The target is a DUF4886 domain-containing protein from Verrucomicrobiales, and the binder is a nanobody.

Target sequence: MKKYLLIIFHLCLLSNVAVAEEKTRILFVGNSYTGQVRGAVTKLFAASPEGKSTELEFVTPGGKTLAFHLANEATTKKIKEGNWDFVVLQDQSQTPAVFPKKFEEAAVKLDKLIDASGAKTVFYQTWGRRDGDKANPKLFPTYESMQKKLSKSYLSAAKRCKARLAPVGDTWSLVRKENPKLGRELYRKDGSHPSAKGAYLAACVFYATIFEKSPGKVGFAGGLSEDERRVVSEALKKTL

Starting nanobody: EVQLVESGGGLVQAGGSLRLSCVASGITDGFGSMAWYRQPPGNERDWVATILDGNTLYADSVKGRFTVSRDNAKNTLYLQMNSLEPEDTATYYCWDDDNSIWGQGTLVTVSS

The predicted pose of the binder on its target:
């Protein structure tokens, strides 16, 4: 009798604390394109009113696809058991453009696992290679040809799953168009991975997609000037 | 540090076969997208084939003659080249897209 009363009392205290300090729990599932924006997402969210109350976790083995994650027991267990509010899905950078059916098949199956866990899926629409795709140059000789296919594939998956789309790729495309110098500076030297400025853009898009609000003026600028941040902000308004 | 080393090049008569290997070292998370390129003498590098998660693509000039494959346990990319023609003469490079790194190349010479 006293043991059960003590256990019930502790459960009530933990329950009250949990209700009073509710945090949004977000899992990011991807590869280096997710891992290399992690720092910017963490800093932007920590510096922002809605983002302060979040828990962020990342599963980002280098070079992996969503099909890999779907077959990976550690990833699927983490999705099922982590009590997430959102799970952000990013496929390998070329797969949604080169093999769109394989991308969508894996995306739909992961979305079903996420839905069954009570979480909401967010598709991380990625950007094309700065100067076209060196691994697939016949299909995607230019940034624009690659981005068109990436954008179409991620939009198709988001519509099919009735999931949110984080339009990082479309925002990136608009920045390249409106400010070509900044657009090229979104990339590291390899013309693929995000620079600090590219990571800032991605973080802004995630914030606006998840919280349905602009991050506003916060203490994190990602190495961007005021004018550069305005270009990113204006592009983001057009893609949401 | 990631390094790529190609091997298996050499001199072969037209109609012959060669198998190229590309061994990757310093990879801890396994492979993503990898490709073969070739550079004919006096020309730019041309794309040959890509493998991504078991799926393959080929340049039109090599379809049906070349096969790309990989052994993840050995961190090795292969290019099987059959029905070789003099125009296949080139230095062959592997490309690791995830790390944006080239190998040093292996020379293939196809004699008539």
């Amino acid at each position: 009798m006293k043991k059960y009363l003590l256990i019930i009392f502790h459960l009530c205290l933990l329950s009250n604390v949990a209700v009073a300090e509710e945090k949004t729990r977000i899992l990011f599932v991807g590869n280096s394109y997710t891992g290399q924006v992690r720092g910017a997402v963490t800093k932007l969210f920590a510096a922002s009113p809605e983002g302060k109350s979040t828990e962020l976790e990342f599963v980002t083995p280098g070079g992996k696809t969503l099909a890999f994650h779907l077959a990976n027991e550690a990833t699927t267990k983490k999705i099922k058991e982590g009590n997430w509010d959102f799970v952000v899905l990013q496929d390998q950078s070329q797969t949604p453009a080169v093999f769109p059916k394989k991308f969508e098949e894996a995306a739909v199956k992961l979305d079903k696992l996420i839905d069954a866990s009570g979480a909401k899926t967010v598709f991380y629409q990625t950007w094309g290679r700065r100067d076209g795709d060196k691994a697939n140059p016949k299909l995607f000789p230019t940034y624009e040809s690659m981005q068109k296919k990436l954008s179409k594939s991620y939009l198709s998956a988001a519509k099919r799953c009735k999931a949110r789309l984080a339009p990082v790729g479309d925002t990136w495309s608009l920045v390249r168009k409106e400010n070509p110098k900044l657009g090229r500076e979104l990339y590291r030297k390899d013309g693929s991975h995000p620079s600090a400025k590219g990571a800032y853009l991605a973080a802004c898009v995630f914030y606006a997609t998840i919280f349905e609000k602009s991050p506003g003026k916060v203490g994190f600028a990602g190495g961007l000037s005021e004018d550069e941040r305005r270009v990113v902000s204006e592009a983001l308004k057009k893609t949401l | 540090e990631v390094q790529l080393v190609e091997s298996g090049g050499g001199l072969v008569q037209a109609g012959g076969s060669l198998r190229l290997s590309c061994v990757a070292s310093g990879i801890t998370d396994g492979f993503g997208s990898m490709a073969w390129y070739r550079q004919p003498p006096g020309n730019e590098r041309d794309w040959v084939a890509t493998i991504l998660d078991g799926n393959t693509l080929y340049a039109d000039s090599v379809k049906g003659r070349f096969t790309v494959s990989r052994d993840n346990a050995k961190n090795t990319l292969y290019l099987q080249m059959n029905s070789l023609e003099p125009e296949d003469t080139a230095t062959y490079y592997c490309w690791d897209d995830d790390n944006s790194i080239w190998g040093q190349g292996t020379l293939v010479t196809v004699s008539s």

The target site combines helical residues, including Thr95, Val98 and Lys102, with loops carrying Thr65, Gln94, Phe99, Arg129 and the stretch from Asp133 to Leu139. The nanobody meets it with framework residues and all three binding loops, CDR1 to CDR3. Numbering runs sequentially along each chain and follows no antibody scheme. All structures and binding effects here are model predictions, so experiments might show something different.

## Variant 1: L57V and D97I

Replacing L57V in CDR2 and D97I in CDR3 leaves predicted affinity about the same. Leu57 rests against target Val98 and Phe99, whereas the shorter valine hardly reaches the surface. Ile97 trades a salt bridge to target Arg129 and a hydrogen bond to Gln94 for packing on Gln94. New contacts by binder Trp47 and Asp98 may offset these losses. The starting design is retained.

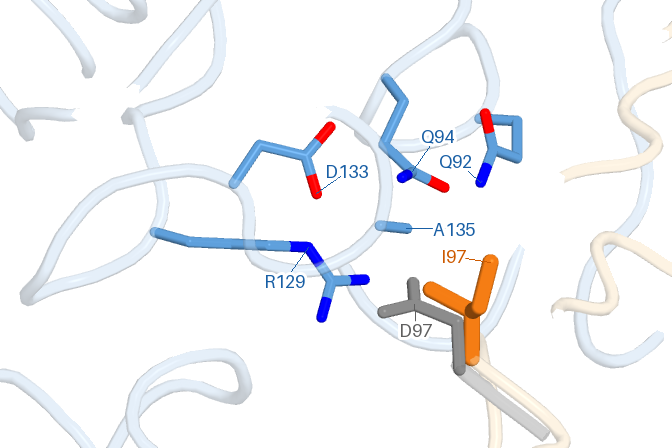
D97I is shown with the old side chain in gray, the new one in orange, and target residues including Gln94, Arg129 and Ala135 in blue. Here and below, any dashes link polar atoms that lie close in one sampled model; the description keeps to bonds found in a majority of the models.

## Variant 2: D29S and L52S

The pair D29S and L52S is predicted to weaken binding. In the starting design, Asp29 of CDR1 hydrogen-bonds to target Gly62 and Lys64, while Leu52 of CDR2 lies against target Gln92, Gln94, Thr95 and Phe99. The variant cannot be placed reliably on the target, perhaps because serine is too small to fill the leucine's space.

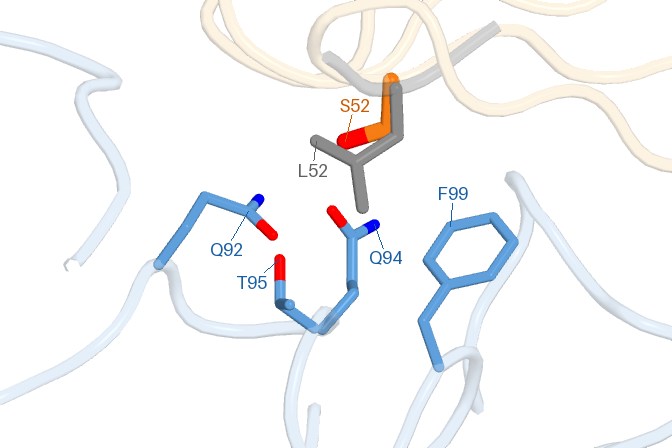
L52S is shown with target Gln92, Gln94, Thr95 and Phe99.

## Variant 3: D29S and D98E

Combining D29S with D98E in CDR3 is expected to enhance affinity. Ser29 makes no lasting target contact. Asp98 only grazes the surface, but glutamate, one methylene longer, reaches a hydrogen bond with target Ser32, a plausible source of the gain. Since D29S is tolerated here, L52S is the likelier problem in the previous variant. This becomes the best design so far.

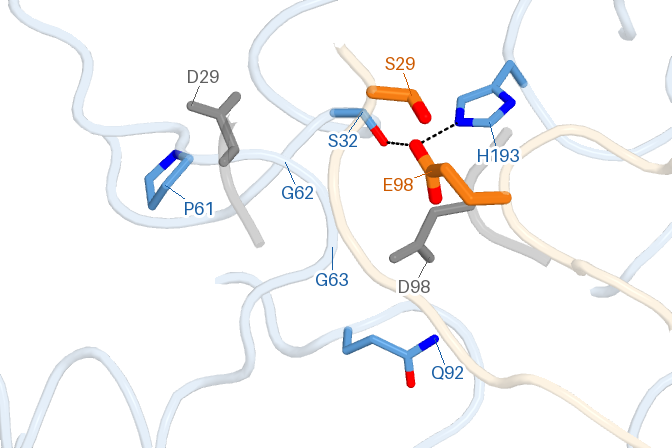
D98E and D29S appear with target Ser32, Gly62, Gly63 and His193.

## Variant 4: L57Q and E98S

With L57Q and E98S, predicted affinity decreases. Gln57 leaves the hydrophobic target pair Val98 and Phe99, instead hydrogen-bonding to Asn136 and touching Leu139. Ser98 loses the bond to target Ser32, and binder Leu52 loses contact with target Thr95. The new polar contact apparently does not repay these losses.

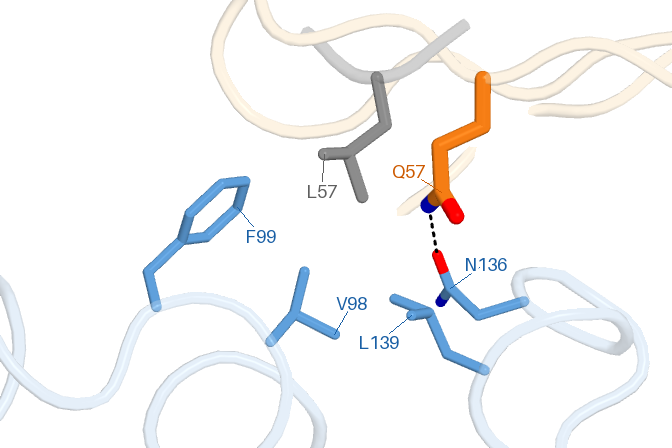
L57Q is shown with target Val98, Phe99, Asn136 and Leu139.

## Variant 5: L52Q and N55Q

The variant carrying L52Q and N55Q, both in CDR2, is predicted to bind worse. Gln52 hydrogen-bonds to target Gln92 and Thr95 but gives up leucine's packing, including that on Phe99. Gln55 lacks asparagine's hydrogen bond to target Lys102, and binder Asp53 no longer rests on target Thr65. Nonpolar packing at position 52 may be worth more than hydrogen bonds, which must compete with water.

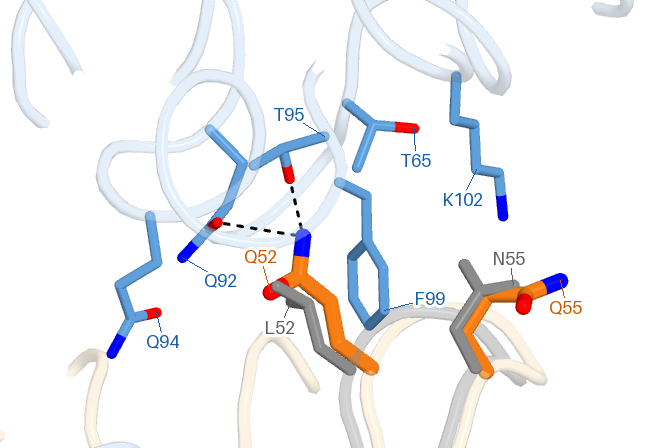
L52Q and N55Q appear with target Gln92, Thr95, Phe99 and Lys102.

## Variant 6: W95E and D97L

Together, W95E and D97L in CDR3 are expected to reduce affinity sharply. They remove the aromatic ring lying against target Lys134 and the carboxylate that engages target Arg129 and Gln94. No dependable binding orientation emerges. Because variant 1 tolerates a nonpolar residue at 97, losing the tryptophan is the stronger suspect, though it is not tested alone.

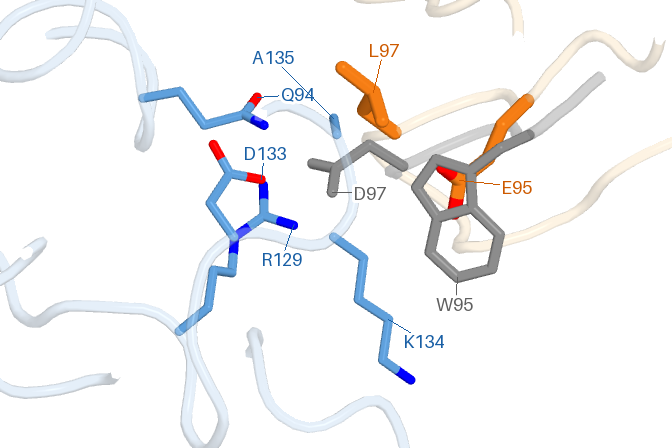
W95E and D97L are shown with target Gln94, Arg129 and Lys134.

## Variant 7: T50I and D53S

After the CDR2 replacements T50I and D53S, predicted affinity decreases greatly. Thr50 had hydrogen-bonded to the backbone of target Ala135, and Asp53 to target Thr65. Isoleucine has no hydroxyl and serine has less reach than aspartate, so both bonds may be lost, but the modelled complex is too uncertain to tell.

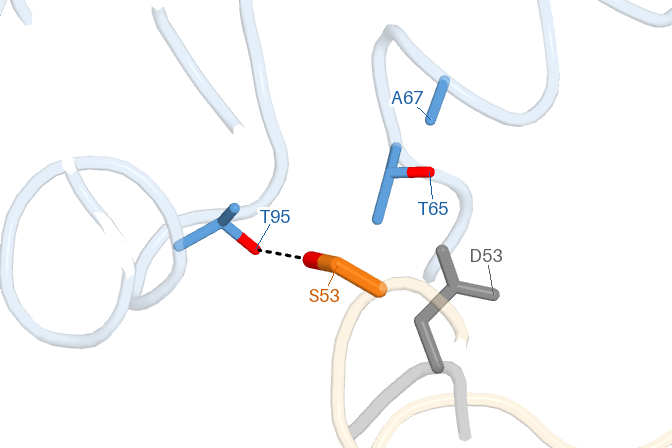
D53S is shown with target Thr65, Ala67 and Thr95.

## Variant 8: L52I and L57R

The replacements L52I and L57R are predicted to strengthen binding. Ile52 stays nonpolar and keeps target Gln92, Gln94 and Phe99, exchanging Thr95 for Val98. Arg57 preserves contact with target Val98 and Phe99 and extends to Leu139. It forms no salt bridge, suggesting that its long chain serves mainly as packing surface. Both replacements enter the best design so far.

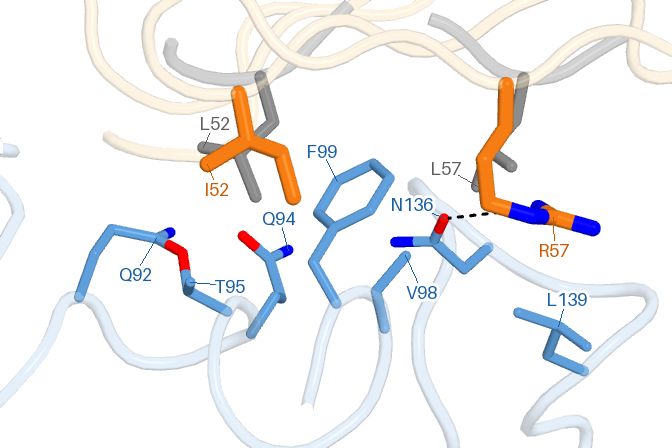
L52I and L57R appear with target Gln92, Val98, Phe99 and Leu139.

## Variant 9: T50I and R57V

Introducing T50I and R57V is expected to reduce affinity. Ile50 touches target Asn136 but cannot make threonine's hydrogen bond to the Ala135 backbone. Val57 retains target Phe99 while losing Val98 and Leu139. Binder Trp47, Ile52 and Trp95 also shed contacts, so the interface appears to loosen beyond the replaced positions.

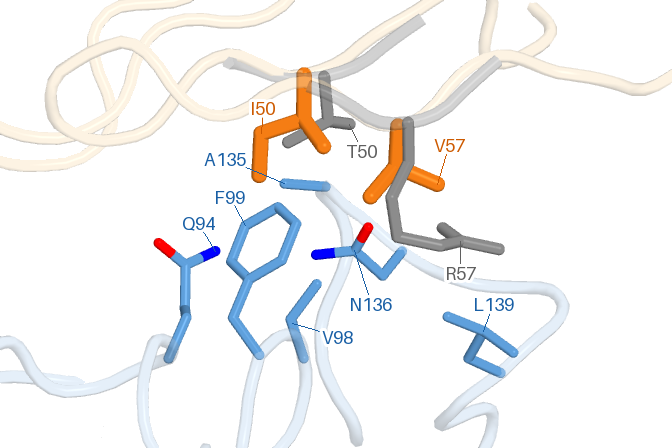
T50I and R57V are shown with target Phe99, Ala135, Asn136 and Leu139.

## Variant 10: I52K and N55L

With I52K and N55L, the nanobody is predicted to bind far worse. Its placement is unreliable, so the new contacts are unknown. Lysine would bring a charge to where Ile52 meets target Val98 and Phe99, and burying it there is probably costly. Leucine's effect at 55, where asparagine touches target Phe99 and Lys102, cannot be separated from this.

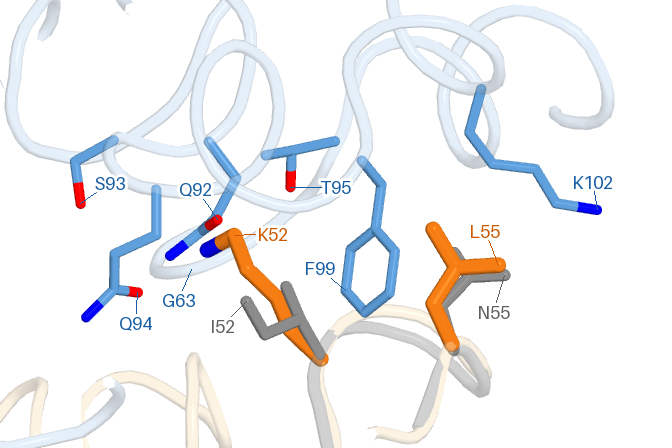
I52K and N55L, overlaid on the earlier design's pose, appear with target Gln92, Gln94, Phe99 and Lys102.

## Variant 11: R57M and D97W

Pairing R57M with D97W is predicted to weaken binding substantially. Met57 keeps target Phe99 and Leu139 but loses Val98. Trp97 hydrogen-bonds to target Gln94 and lies against Arg129, Asp133 and Ala135, without the salt bridge. The nanobody shifts, breaking the hydrogen bonds from its Ser33, Tyr37 and Trp47 to target Gln94, Lys134 and Ala135, respectively. The bulky ring may fit only by displacing the rest of the interface.

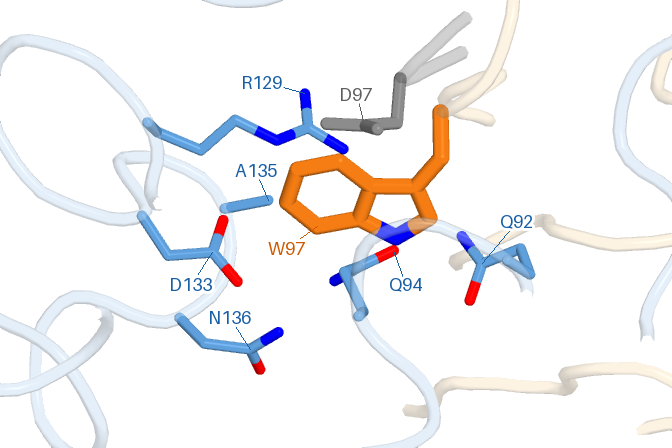
D97W is shown with target Gln94, Arg129, Asp133 and Ala135.

## Variant 12: D53E and N55W

With D53E and N55W, predicted affinity increases. Glu53 maintains aspartate's hydrogen bond and packing with target Thr65. Trp55 keeps target Phe99 and Lys102 and also covers Ala67 and Thr95, suggesting that this surface has room for a broad ring. Binder Ala35 and Thr50 gain contacts with target Ala135 and Asn136, respectively, although Ile52 loses target Val98 and Glu98 loses a hydrogen bond to target His193. The pair is carried forward in the best design so far.

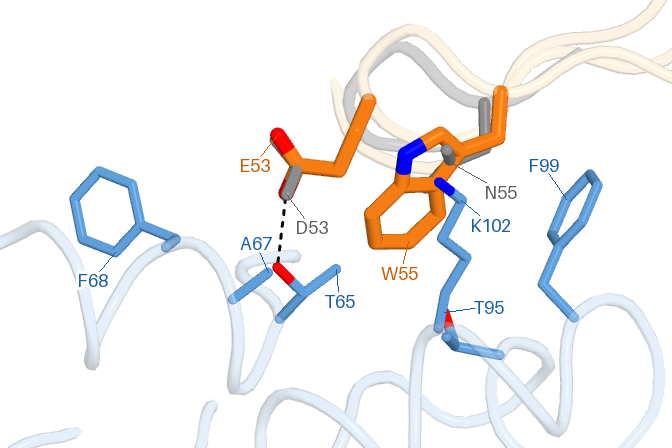
D53E and N55W appear with target Thr65, Ala67, Thr95, Phe99 and Lys102.

## Variant 13: W55S and D97S

The replacements W55S and D97S are expected to reduce affinity. Ser55 hydrogen-bonds to target Lys102 but uncovers Ala67 and Thr95. Ser97 exchanges the salt bridge for hydrogen bonds to target Gln94 and Arg129, and binder Thr50 loses target Asn136. The added hydrogen bonds seem insufficient to replace the lost packing and charge pairing.

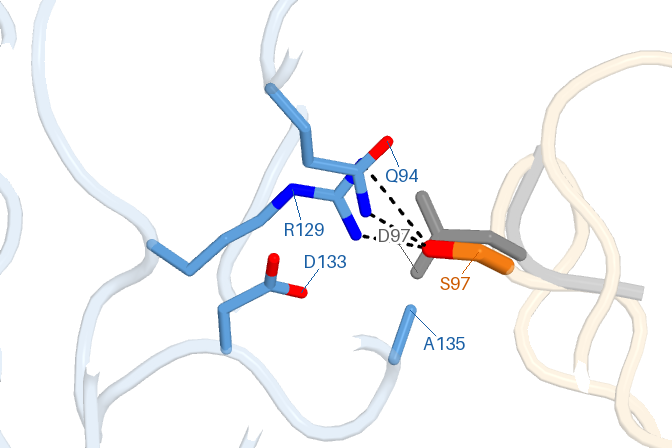
D97S is shown with target Gln94, Arg129, Asp133 and Ala135.

## Variant 14: G32I and E98D

A variant with G32I in CDR1 and E98D is predicted to bind worse. Ile32 settles against target Gly63, which glycine only brushes. However, the shorter Asp98 loses the hydrogen bond to target Ser32, and binder Thr50 and Glu53 lose theirs to target Asn136 and Thr65. Alongside variants 3 and 4, this suggests that reach matters at position 98.

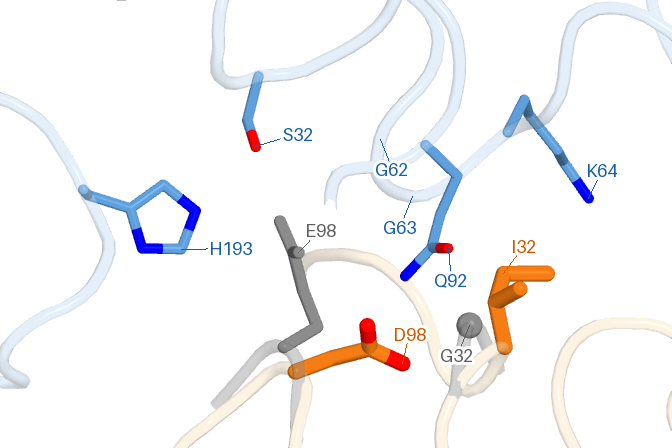
G32I and E98D appear with target Ser32, Gly63 and His193.

## Variant 15: T50D and D97K

Combining T50D and D97K is predicted to weaken binding severely. No trustworthy complex is obtained, but reversing the charge at 97 would turn attraction to target Arg129 into repulsion. Aspartate at 50 also lacks the hydroxyl of Thr50, which hydrogen-bonds to target Ala135 and Asn136. Either could contribute, and neither is kept.

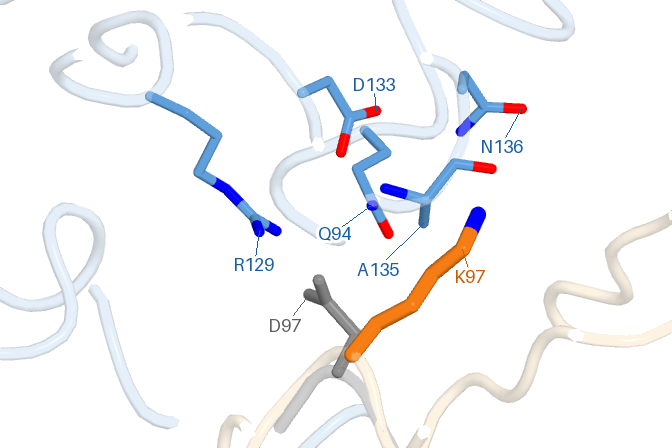
D97K, overlaid on the earlier design's pose, is shown with target Gln94, Arg129 and Asp133.

## The resulting design

The best design overall is variant 12, which carries D29S, L52I, D53E, N55W, L57R and D98E. It is predicted to bind far better than the starting nanobody, and its interface is modelled with confidence.

Final sequence: EVQLVESGGGLVQAGGSLRLSCVASGITSGFGSMAWYRQPPGNERDWVATIIEGWTRYADSVKGRFTVSRDNAKNTLYLQMNSLEPEDTATYYCWDDENSIWGQGTLVTVSS

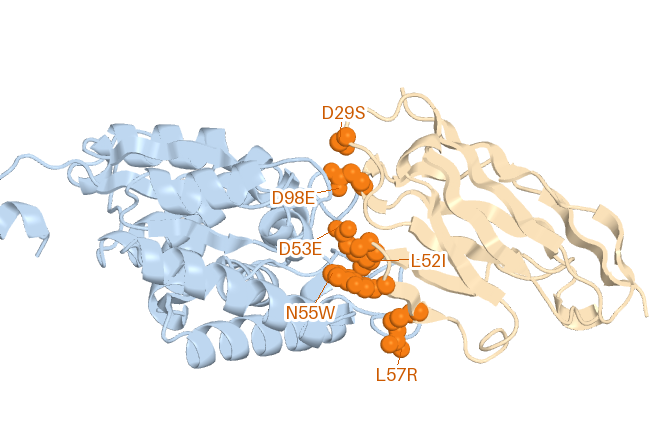
The whole final complex shows the target in pale blue, the binder in pale orange, and the side chains that differ from the start as orange spheres.

The predictions favor a CDR2 that covers the surface around target Phe99, with a nonpolar side chain at 52, a broad aromatic ring at 55 and a long side chain such as arginine at 57. They also favor an acidic residue at 53 facing target Thr65, glutamate at 98 reaching target Ser32, and aspartate at 97 beside target Arg129, although that salt bridge appears dispensable in one variant. Binder Tyr37, Trp47, Thr50 and Trp95 hold the target loop from Lys134 to Lys138 through packing and hydrogen bonds, while Ser33 bonds to target Gln94.

Because replacements come in pairs, each preference remains an inference. The predictions disfavor polar or charged residues at 52, losing the hydroxyl at 50 or the ring at 95, shortening 55 or 98, and placing a large ring or a positive charge at 97. Against this target, they generally favor preserving packing over trading it for extra hydrogen bonds.